# Side-chain recognition between a minibinder and a LysR family regulator

The target was a LysR family transcriptional regulator from Pseudodesulfovibrio, possibly a single domain of it: MAPQPPTMRMHLWLETGEGVLFGMGRLMLLREIERHGSLKAAAAELGMSYRGAWGKIKKTEELLGTDLIDRGNCRRSGASLTPFAHELVMQFTQWFREVEDFALLSSRRYLPFVPDKFSEDMSLAQHDMPD

The starting design was a 75-residue minibinder: SIEEIIKVLKELRKEVDIDIHLLDYEKLIARRRAKEQGDKEAKIAAKILKIIIDTLEKIKRILEKIIKKLKEALQ

A model of the two together, with the target as the first chain:
Amino acid sequence: MAPQPPTMRMHLWLETGEGVLFGMGRLMLLREIERHGSLKAAAAELGMSYRGAWGKIKKTEELLGTDLIDRGNCRRSGASLTPFAHELVMQFTQWFREVEDFALLSSRRYLPFVPDKFSEDMSLAQHDMPD
Amino acid sequence: SIEEIIKVLKELRKEVDIDIHLLDYEKLIARRRAKEQGDKEAKIAAKILKIIIDTLEKIKRILEKIIKKLKEALQ
Repeated sequence: MAPQPPTMRMHLWLETGEGVLFGMGRLMLLREIERHGSLKAAAAELGMSYRGAWGKIKKTEELLGTDLIDRGNCRRSGASLTPFAHELVMQFTQWFREVEDFALLSSRRYLPFVPDKFSEDMSLAQHDMPD
Repeated sequence: SIEEIIKVLKELRKEVDIDIHLLDYEKLIARRRAKEQGDKEAKIAAKILKIIIDTLEKIKRILEKIIKKLKEALQ
């Protein structure tokens, strides 16, 4: 059988002088918050401590100057994404897909082989087009 | 100078933060493999990554404390 092609890996994130602003990990955290309605449940699903997950969200909110989570009275039970966070998740996901597709397409011009897409990014980035 | 030291420490804190970010994503992938595919190696990798990430988080907090103390010393 023919040898398997290599798989292209890429990671997309934005940073400031203070560190990571937003990237694929925080994208997944926001999606799990939306799915579970709870930061605690989202963190548990992703194997993050609650404090760690909270810290990541708060840092991004601080750097952007706007809220990502609508918790009402802060820390109990329910949490949902703000309209801004909802848009950020959707647009960042689409941006990643377009960049990934272009990187795969353009690789044919420069590489002596055609790499495969990393399917587990697609699984983690499960689109929620109906949002 | 104290100002130069603060700048270097902030850059180090940023580098540590980026490492945490990259490793967190790899841990997410490993956790999913362990859960969905029964991948025993991925389960071990996720546990090791958690330990490394937790250690880096501690280092980042130490850097934050040092930066804060140095900024206070400038006052």

The site on the target combined a strand bearing W13 and E15, the loops around H11, V20, G47 and F118, and helical residues including M24, E45, L46 and K56. Binder helix 1 supplied most of the starting contacts, with helix 2 approaching target R51 and K56.

All structures and effects on binding described here came from prediction and should be read as plausible estimates, not measurements. Each design was built on, and compared with, the best one so far, called the incumbent. Residues belong to the binder unless marked as the target's.

## 1. L22I/Y25W

L22I/Y25W was predicted to stabilize the complex and became the incumbent. In helix 1, Y25 had rested against target H11 and M24 and hydrogen-bonded to target D121. Tryptophan gave up that bond but extended the packing to target M28 and L124. I22 kept leucine's contact with target W13 while losing target H11. The broader indole probably suited this partly nonpolar surface, although the two substitutions were not separated.

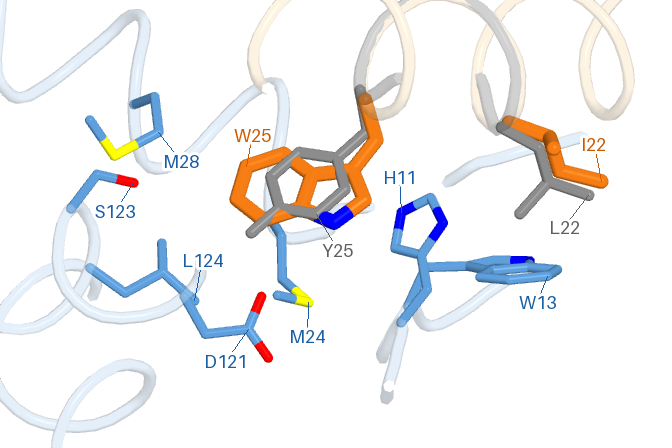
Y25W and L22I near target H11, W13, M24, M28 and L124, with old side chains gray, new ones orange and target residues blue. In every panel, a dashed line is a polar contact in that particular model; some don't hold up in repeat predictions, and the text doesn't count them.

## 2. R33L/K50E

R33L/K50E gave a predicted loss. R33 had only grazed target F118 and E120, and leucine made no lasting contact. In helix 2, E50 lay against target G47, which lysine had merely brushed. These small changes explained little, though both substitutions removed positive charge.

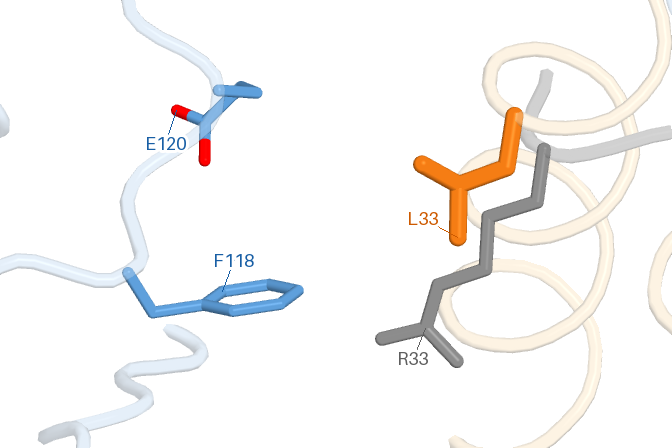
R33L beside target F118 and E120.

## 3. E26R/K35E

Reversing two charges with E26R/K35E was expected to reduce affinity. E26 had formed a salt bridge with target R9, and K35 another with target E45. Both pairs became like-charge neighbors, so repulsion was the likely cost.

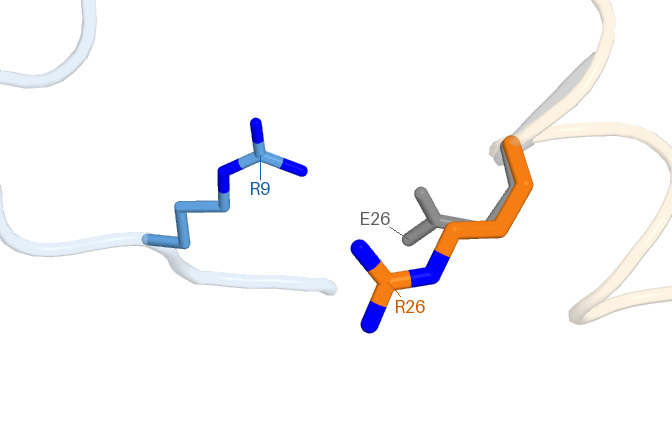
E26R beside target R9.

## 4. R31E/R61K

R31E/R61K was computed to be unfavorable. R31 had packed against target L46 and G47 and donated hydrogen bonds to the backbone of target E45 and L46. Glutamate made only glancing contact, and its negative charge was probably ill suited to the carbonyls at this helix end. In helix 2, K61 kept a like charge near target R51 but lost arginine's packing there.

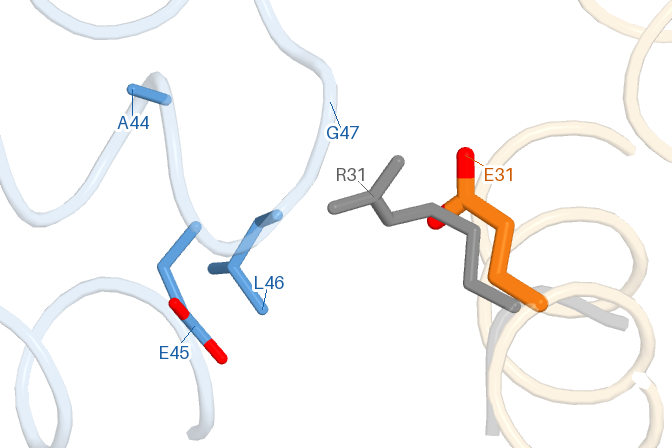
R31E beside target A44, E45, L46 and G47.

## 5. D24T/E26W

D24T/E26W was predicted to destabilize the complex severely. The substitutions removed the carboxylates that had paired with target K56 and R9, respectively. The binder could no longer be placed reliably, so the new contacts were unknown, but losing both salt bridges was a plausible cause.

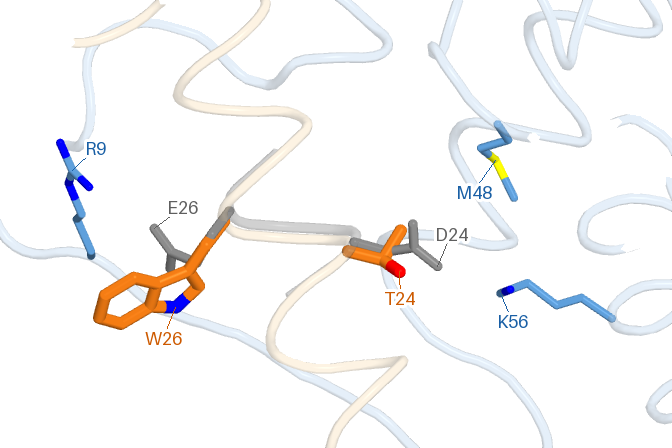
D24T and E26W with target R9, M48 and K56.

## 6. I18A/I29E

A large predicted loss followed I18A/I29E. Alanine gave up the light contact of I18 with target W13. I29 had packed against target F118 and E120, whereas glutamate kept only F118, setting a charge against an aromatic ring. K14 also lost its bonds to target E15 and T16, and H21 its hydrogen bond to target H11, suggesting a disturbance spread along helix 1.

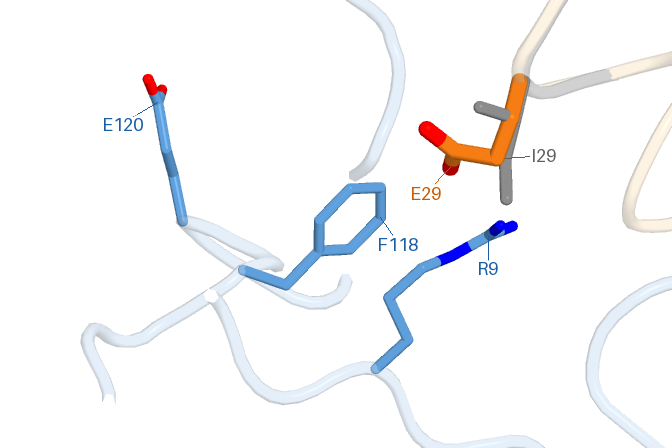
I29E near target R9, F118 and E120.

## 7. H21L/W25Y

H21L/W25Y was expected to hurt greatly. H21 had hydrogen-bonded to target H11 and nestled among target W13, V20 and G23, while W25 covered the neighboring methionines of the target. The variant had no dependable binding arrangement. Since the starting design had accommodated Y25, suspicion fell mainly on leucine, perhaps too nonpolar or wrongly shaped for position 21.

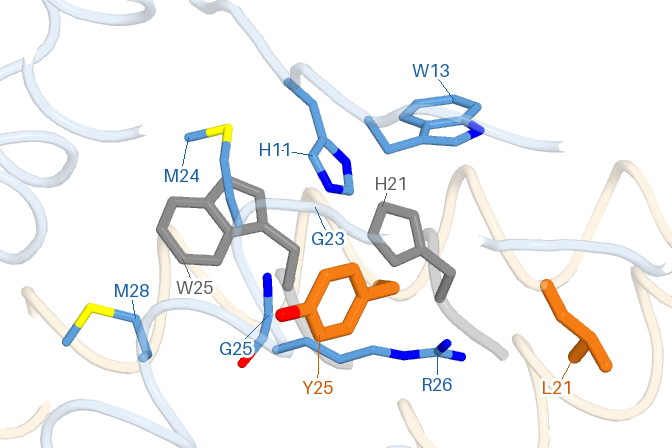
H21L and W25Y, laid onto the earlier design's pose, near target H11, W13, G23, M24 and M28.

## 8. K14N/R31K

K14N/R31K was computed to be strongly unfavorable. K14 had formed a salt bridge with target E15 and a hydrogen bond to the backbone of target T16. The shorter, neutral asparagine bonded instead to the backbone of target G17. K31 still packed against target L46 and G47 but lacked arginine's backbone hydrogen bonds, and W25 lost target M28. With polar contacts lost at two distant positions, the cost could not be apportioned.

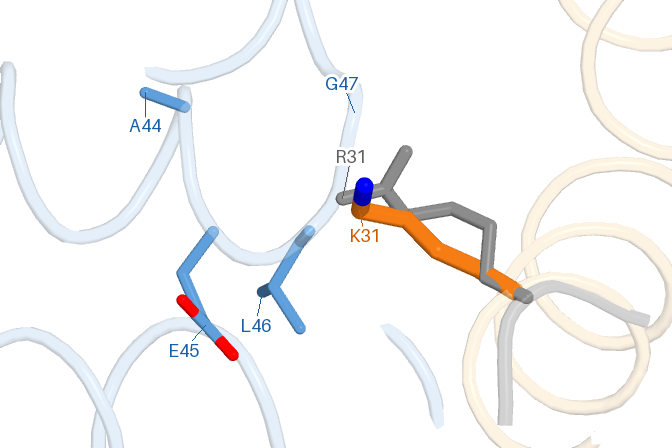
R31K beside target A44, E45, L46 and G47.

## 9. I18K/R33I

I18K/R33I was predicted to destabilize the complex. Lysine packed against target W13, which I18 had only skimmed, while I33 lost arginine's marginal contacts with target F118 and E120. K14 again lost its bonds to target E15 and T16, and W25 lost target M28. A second positive charge one turn from K14 may have unsettled it.

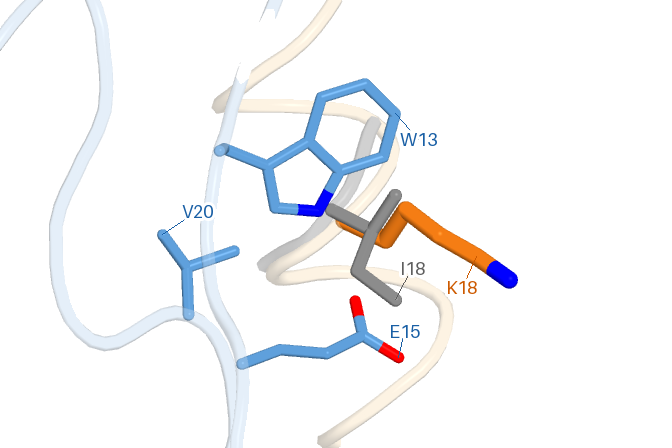
I18K near target W13, E15 and V20.

## 10. I20V/K35E

I20V/K35E was expected to reduce affinity. Valine, like isoleucine, scarcely reached target K56. E35 abandoned the salt bridge with target E45, and L28 lost target M28, although K27 gained a hydrogen bond to the backbone of target L46. Together with design 3, this suggested that the lysine at 35 was useful.

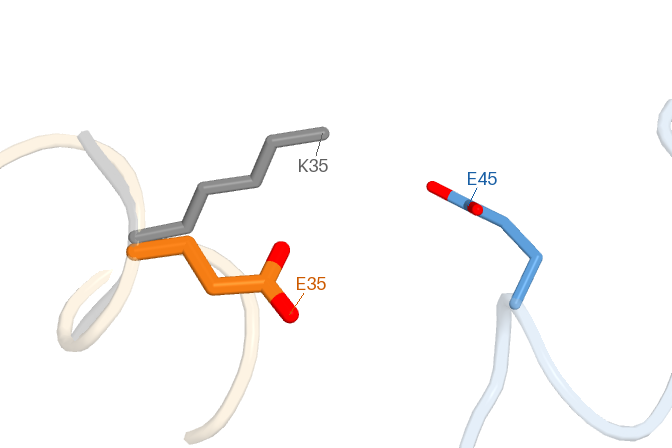
K35E beside target E45.

## 11. D17V/I29V

For D17V/I29V, the predicted loss was large. D17 had hydrogen-bonded to the backbone of target V20, which a valine side chain cannot do, and V17 only brushed target G19 and V20. V29, a methyl group smaller than isoleucine, retained target F118 but not E120. The lost hydrogen bond and the thinner packing could both have contributed.

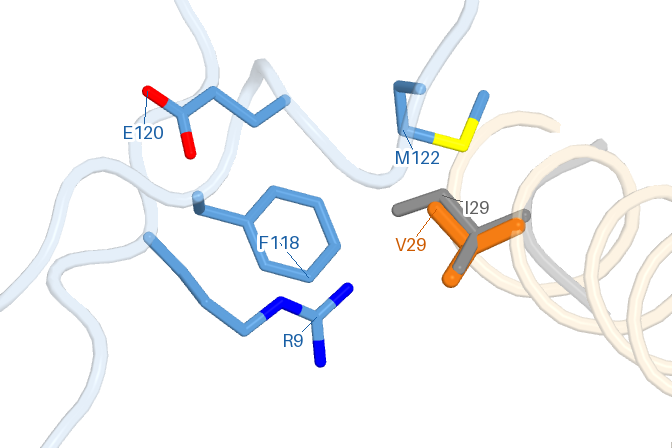
I29V near target R9, F118, E120 and M122.

## 12. K14S/E57Y

K14S/E57Y was expected to hurt. Serine contacted target E18 and bonded to the backbone of target G17, but forfeited lysine's links to target E15 and T16. In helix 2, Y57 traded a salt bridge with target K56 for packing against target G52. The new contacts apparently did not repay the lost charge pairs.

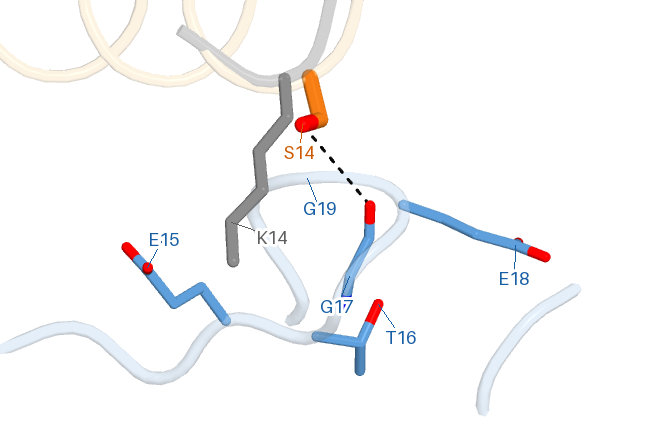
K14S beside target E15, T16, G17, E18 and G19.

## 13. L28I/R32H

L28I/R32H was expected to enhance affinity, and it replaced the incumbent. I28 stayed against target L46 but lost leucine's contact with target M28. R32 had hardly engaged target E120 and S123, whereas histidine hydrogen-bonded to the backbone of target D121 and packed against target M122. The compact polar ring may have fitted this loop better, though neither substitution was tested alone.

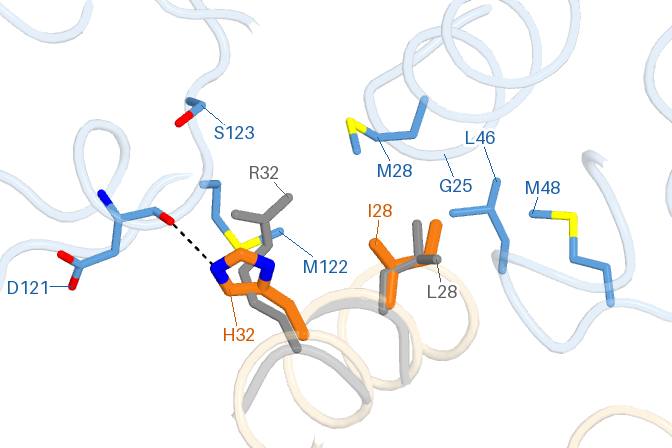
L28I and R32H near target M28, L46, D121, M122 and S123.

## 14. D17F/I29V

D17F/I29V was predicted to destabilize the complex greatly. Phenylalanine lay against target G19 but could not replace the hydrogen bond from D17 to the backbone of target V20. V29 kept target F118 and lost M122, while W25 lost target L124. Because design 11 also combined I29V with removal of D17, the two effects remained entangled.

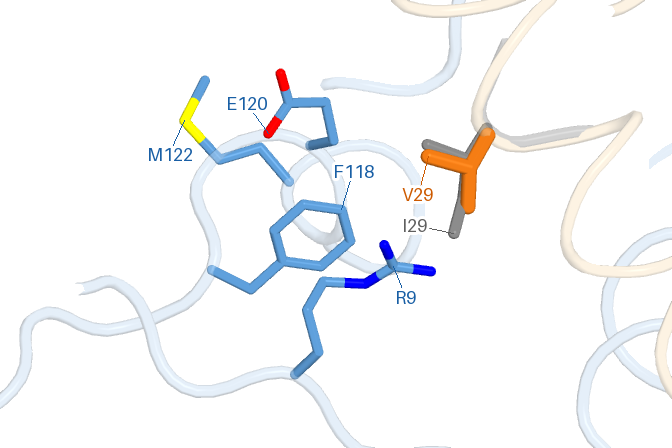
I29V with target R9, F118, E120 and M122.

## 15. R13Q/K14Q

The double glutamine design R13Q/K14Q was computed to be unfavorable. Q13 lost arginine's salt bridge with target E18. Q14 preserved the backbone hydrogen bond to target T16 and the packing against target G17, but not the salt bridge with target E15. This acidic stretch of the target therefore seemed to favor positive charge over neutral hydrogen bonding alone.

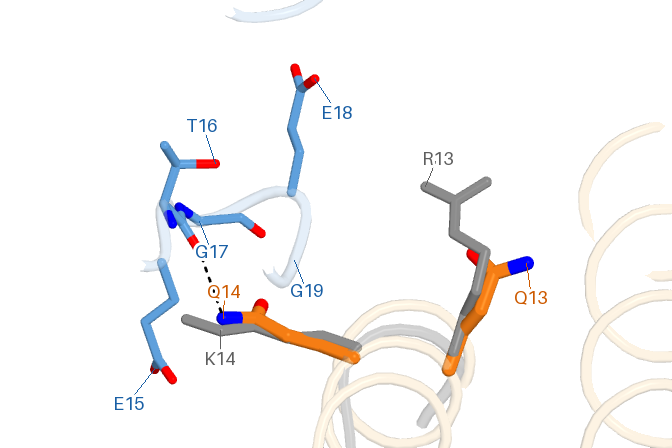
K14Q and R13Q beside target E15, T16, G17, E18 and G19.

## 16. H21N/K27M

H21N/K27M brought a predicted gain and became the incumbent. Asparagine kept histidine's packing against target W13 and V20 but dropped target H11 and G23, showing that the hydrogen bond to H11 was dispensable here. M27 gave up lysine's hydrogen bond to the backbone of target G47 and extended its packing from G47 to target M48, while K50 of helix 2 took over bonding to that backbone. The handover may have added nonpolar contact at little polar cost, but the credit belonged to the pair.

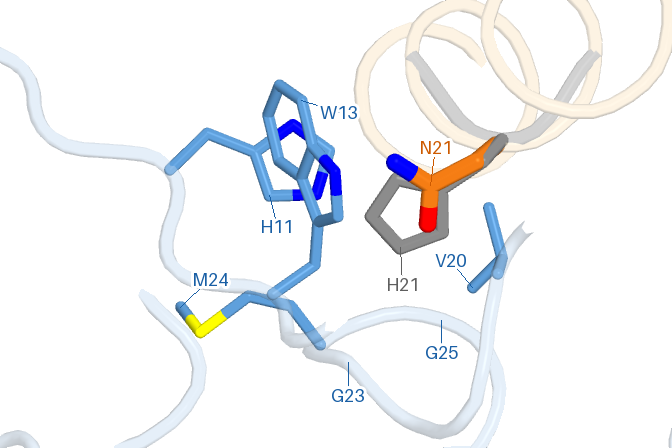
H21N near target H11, W13, V20 and G23.

## 17. I29P/Q37Y

I29P/Q37Y was expected to reduce affinity. Proline still touched target F118, but it lacks the amide hydrogen that a helix needs and may have distorted helix 1. Consistent with this, M27 lost target G47 and M48, although W25 gained a hydrogen bond to the backbone of target M10. Y37 lost glutamine's hydrogen bond to target E120 and found no stable replacement.

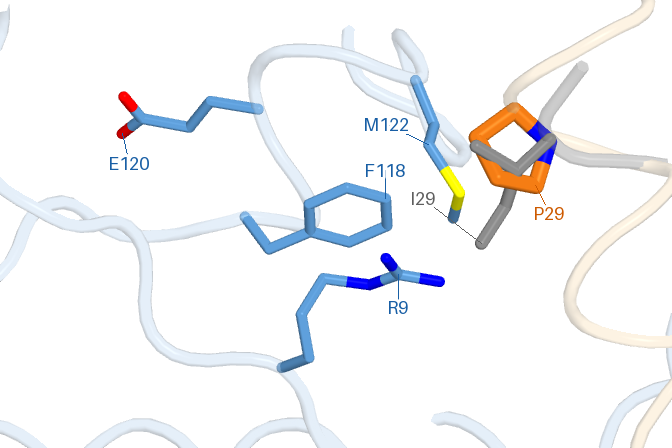
I29P near target R9, F118, E120 and M122.

## 18. E41A/E64D

E41A/E64D was computed to be essentially neutral, and the incumbent was retained. Neither helix 2 position made persistent contact with the target before or after. The salt bridge between R13 and target E18 disappeared without evident cost, suggesting that it mattered little.

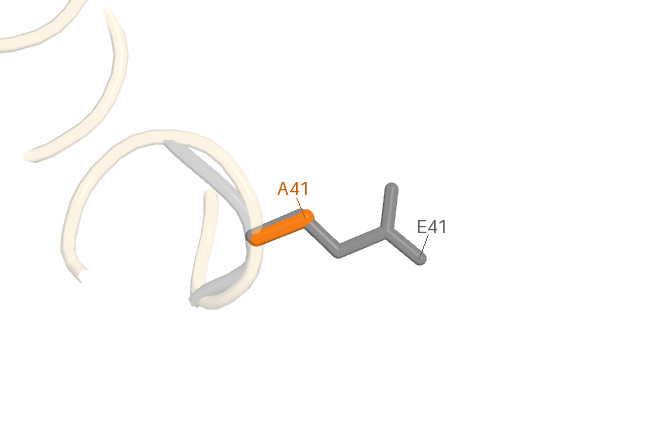
E41A, with no target residue close enough to be drawn.

## 19. I18V/R31I

I18V/R31I left predicted affinity about unchanged and was not carried forward. Valine packed against target W13, which isoleucine had touched only lightly. I31 kept target L46 but lost G47 and arginine's hydrogen bonds to the backbone of target A44, E45 and L46. Those bonds were thus not essential in this combination, perhaps because nonpolar packing at either position compensated.

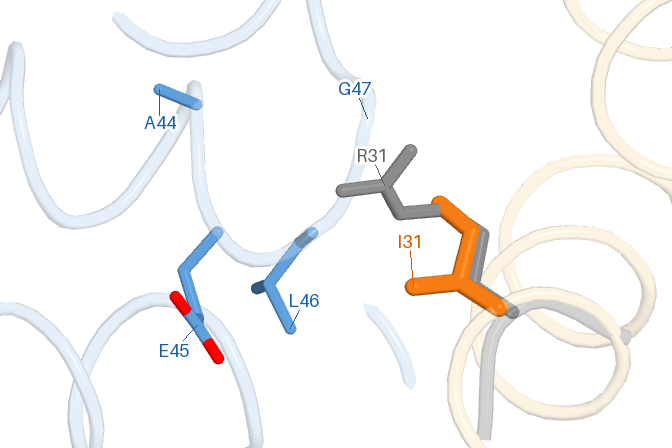
R31I beside target A44, E45, L46 and G47.

## The resulting complex

Design 16 was the best overall, carrying H21N/L22I/Y25W/K27M/L28I/R32H. It was predicted to be far more favorable than the starting design, and its interface was modelled with confidence.

Its sequence was: SIEEIIKVLKELRKEVDIDINILDWEMIIARHRAKEQGDKEAKIAAKILKIIIDTLEKIKRILEKIIKKLKEALQ

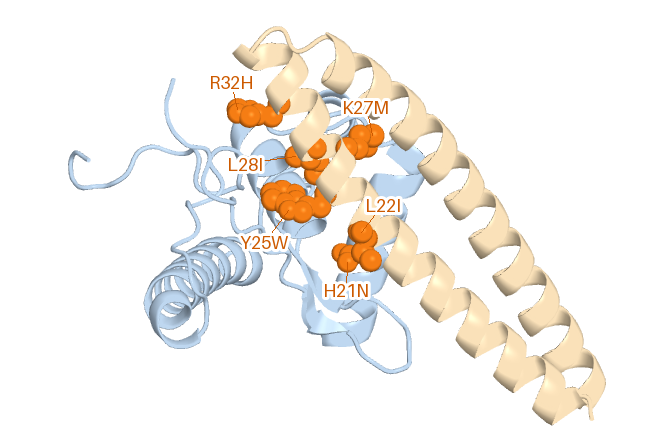
The whole final complex, with the target pale blue, the binder pale orange and side chains that differ from the start as orange spheres.

## What this target wants from a binder

The predictions favored a helix with a largely nonpolar center: tryptophan at 25 against target H11, M24 and M28, methionine at 27 against target G47 and M48, and isoleucines at 22, 28 and 29 against target W13, L46 and F118, respectively. Compact polar side chains suited the neighboring positions, with asparagine at 21 by target W13 and V20, and histidine at 32, which finally lay against target E120 and L124. Position 18 accepted isoleucine or valine, and position 31 arginine or isoleucine.

Around this center, the predictions favored complementary charges: K14 with target E15, D24 and E57 with target K56, E26 with target R9, and K35 with target E45. They also favored keeping D17 for its hydrogen bond to the backbone of target V20, and R33 near target E120.

The changes to avoid, on these predictions, were reversing or removing those charges, placing leucine at 21, alanine or lysine at 18, or glutamate or lysine at 31, and replacing I29 with valine, glutamate or proline. Since substitutions were always made in pairs, each single-position preference remains an inference.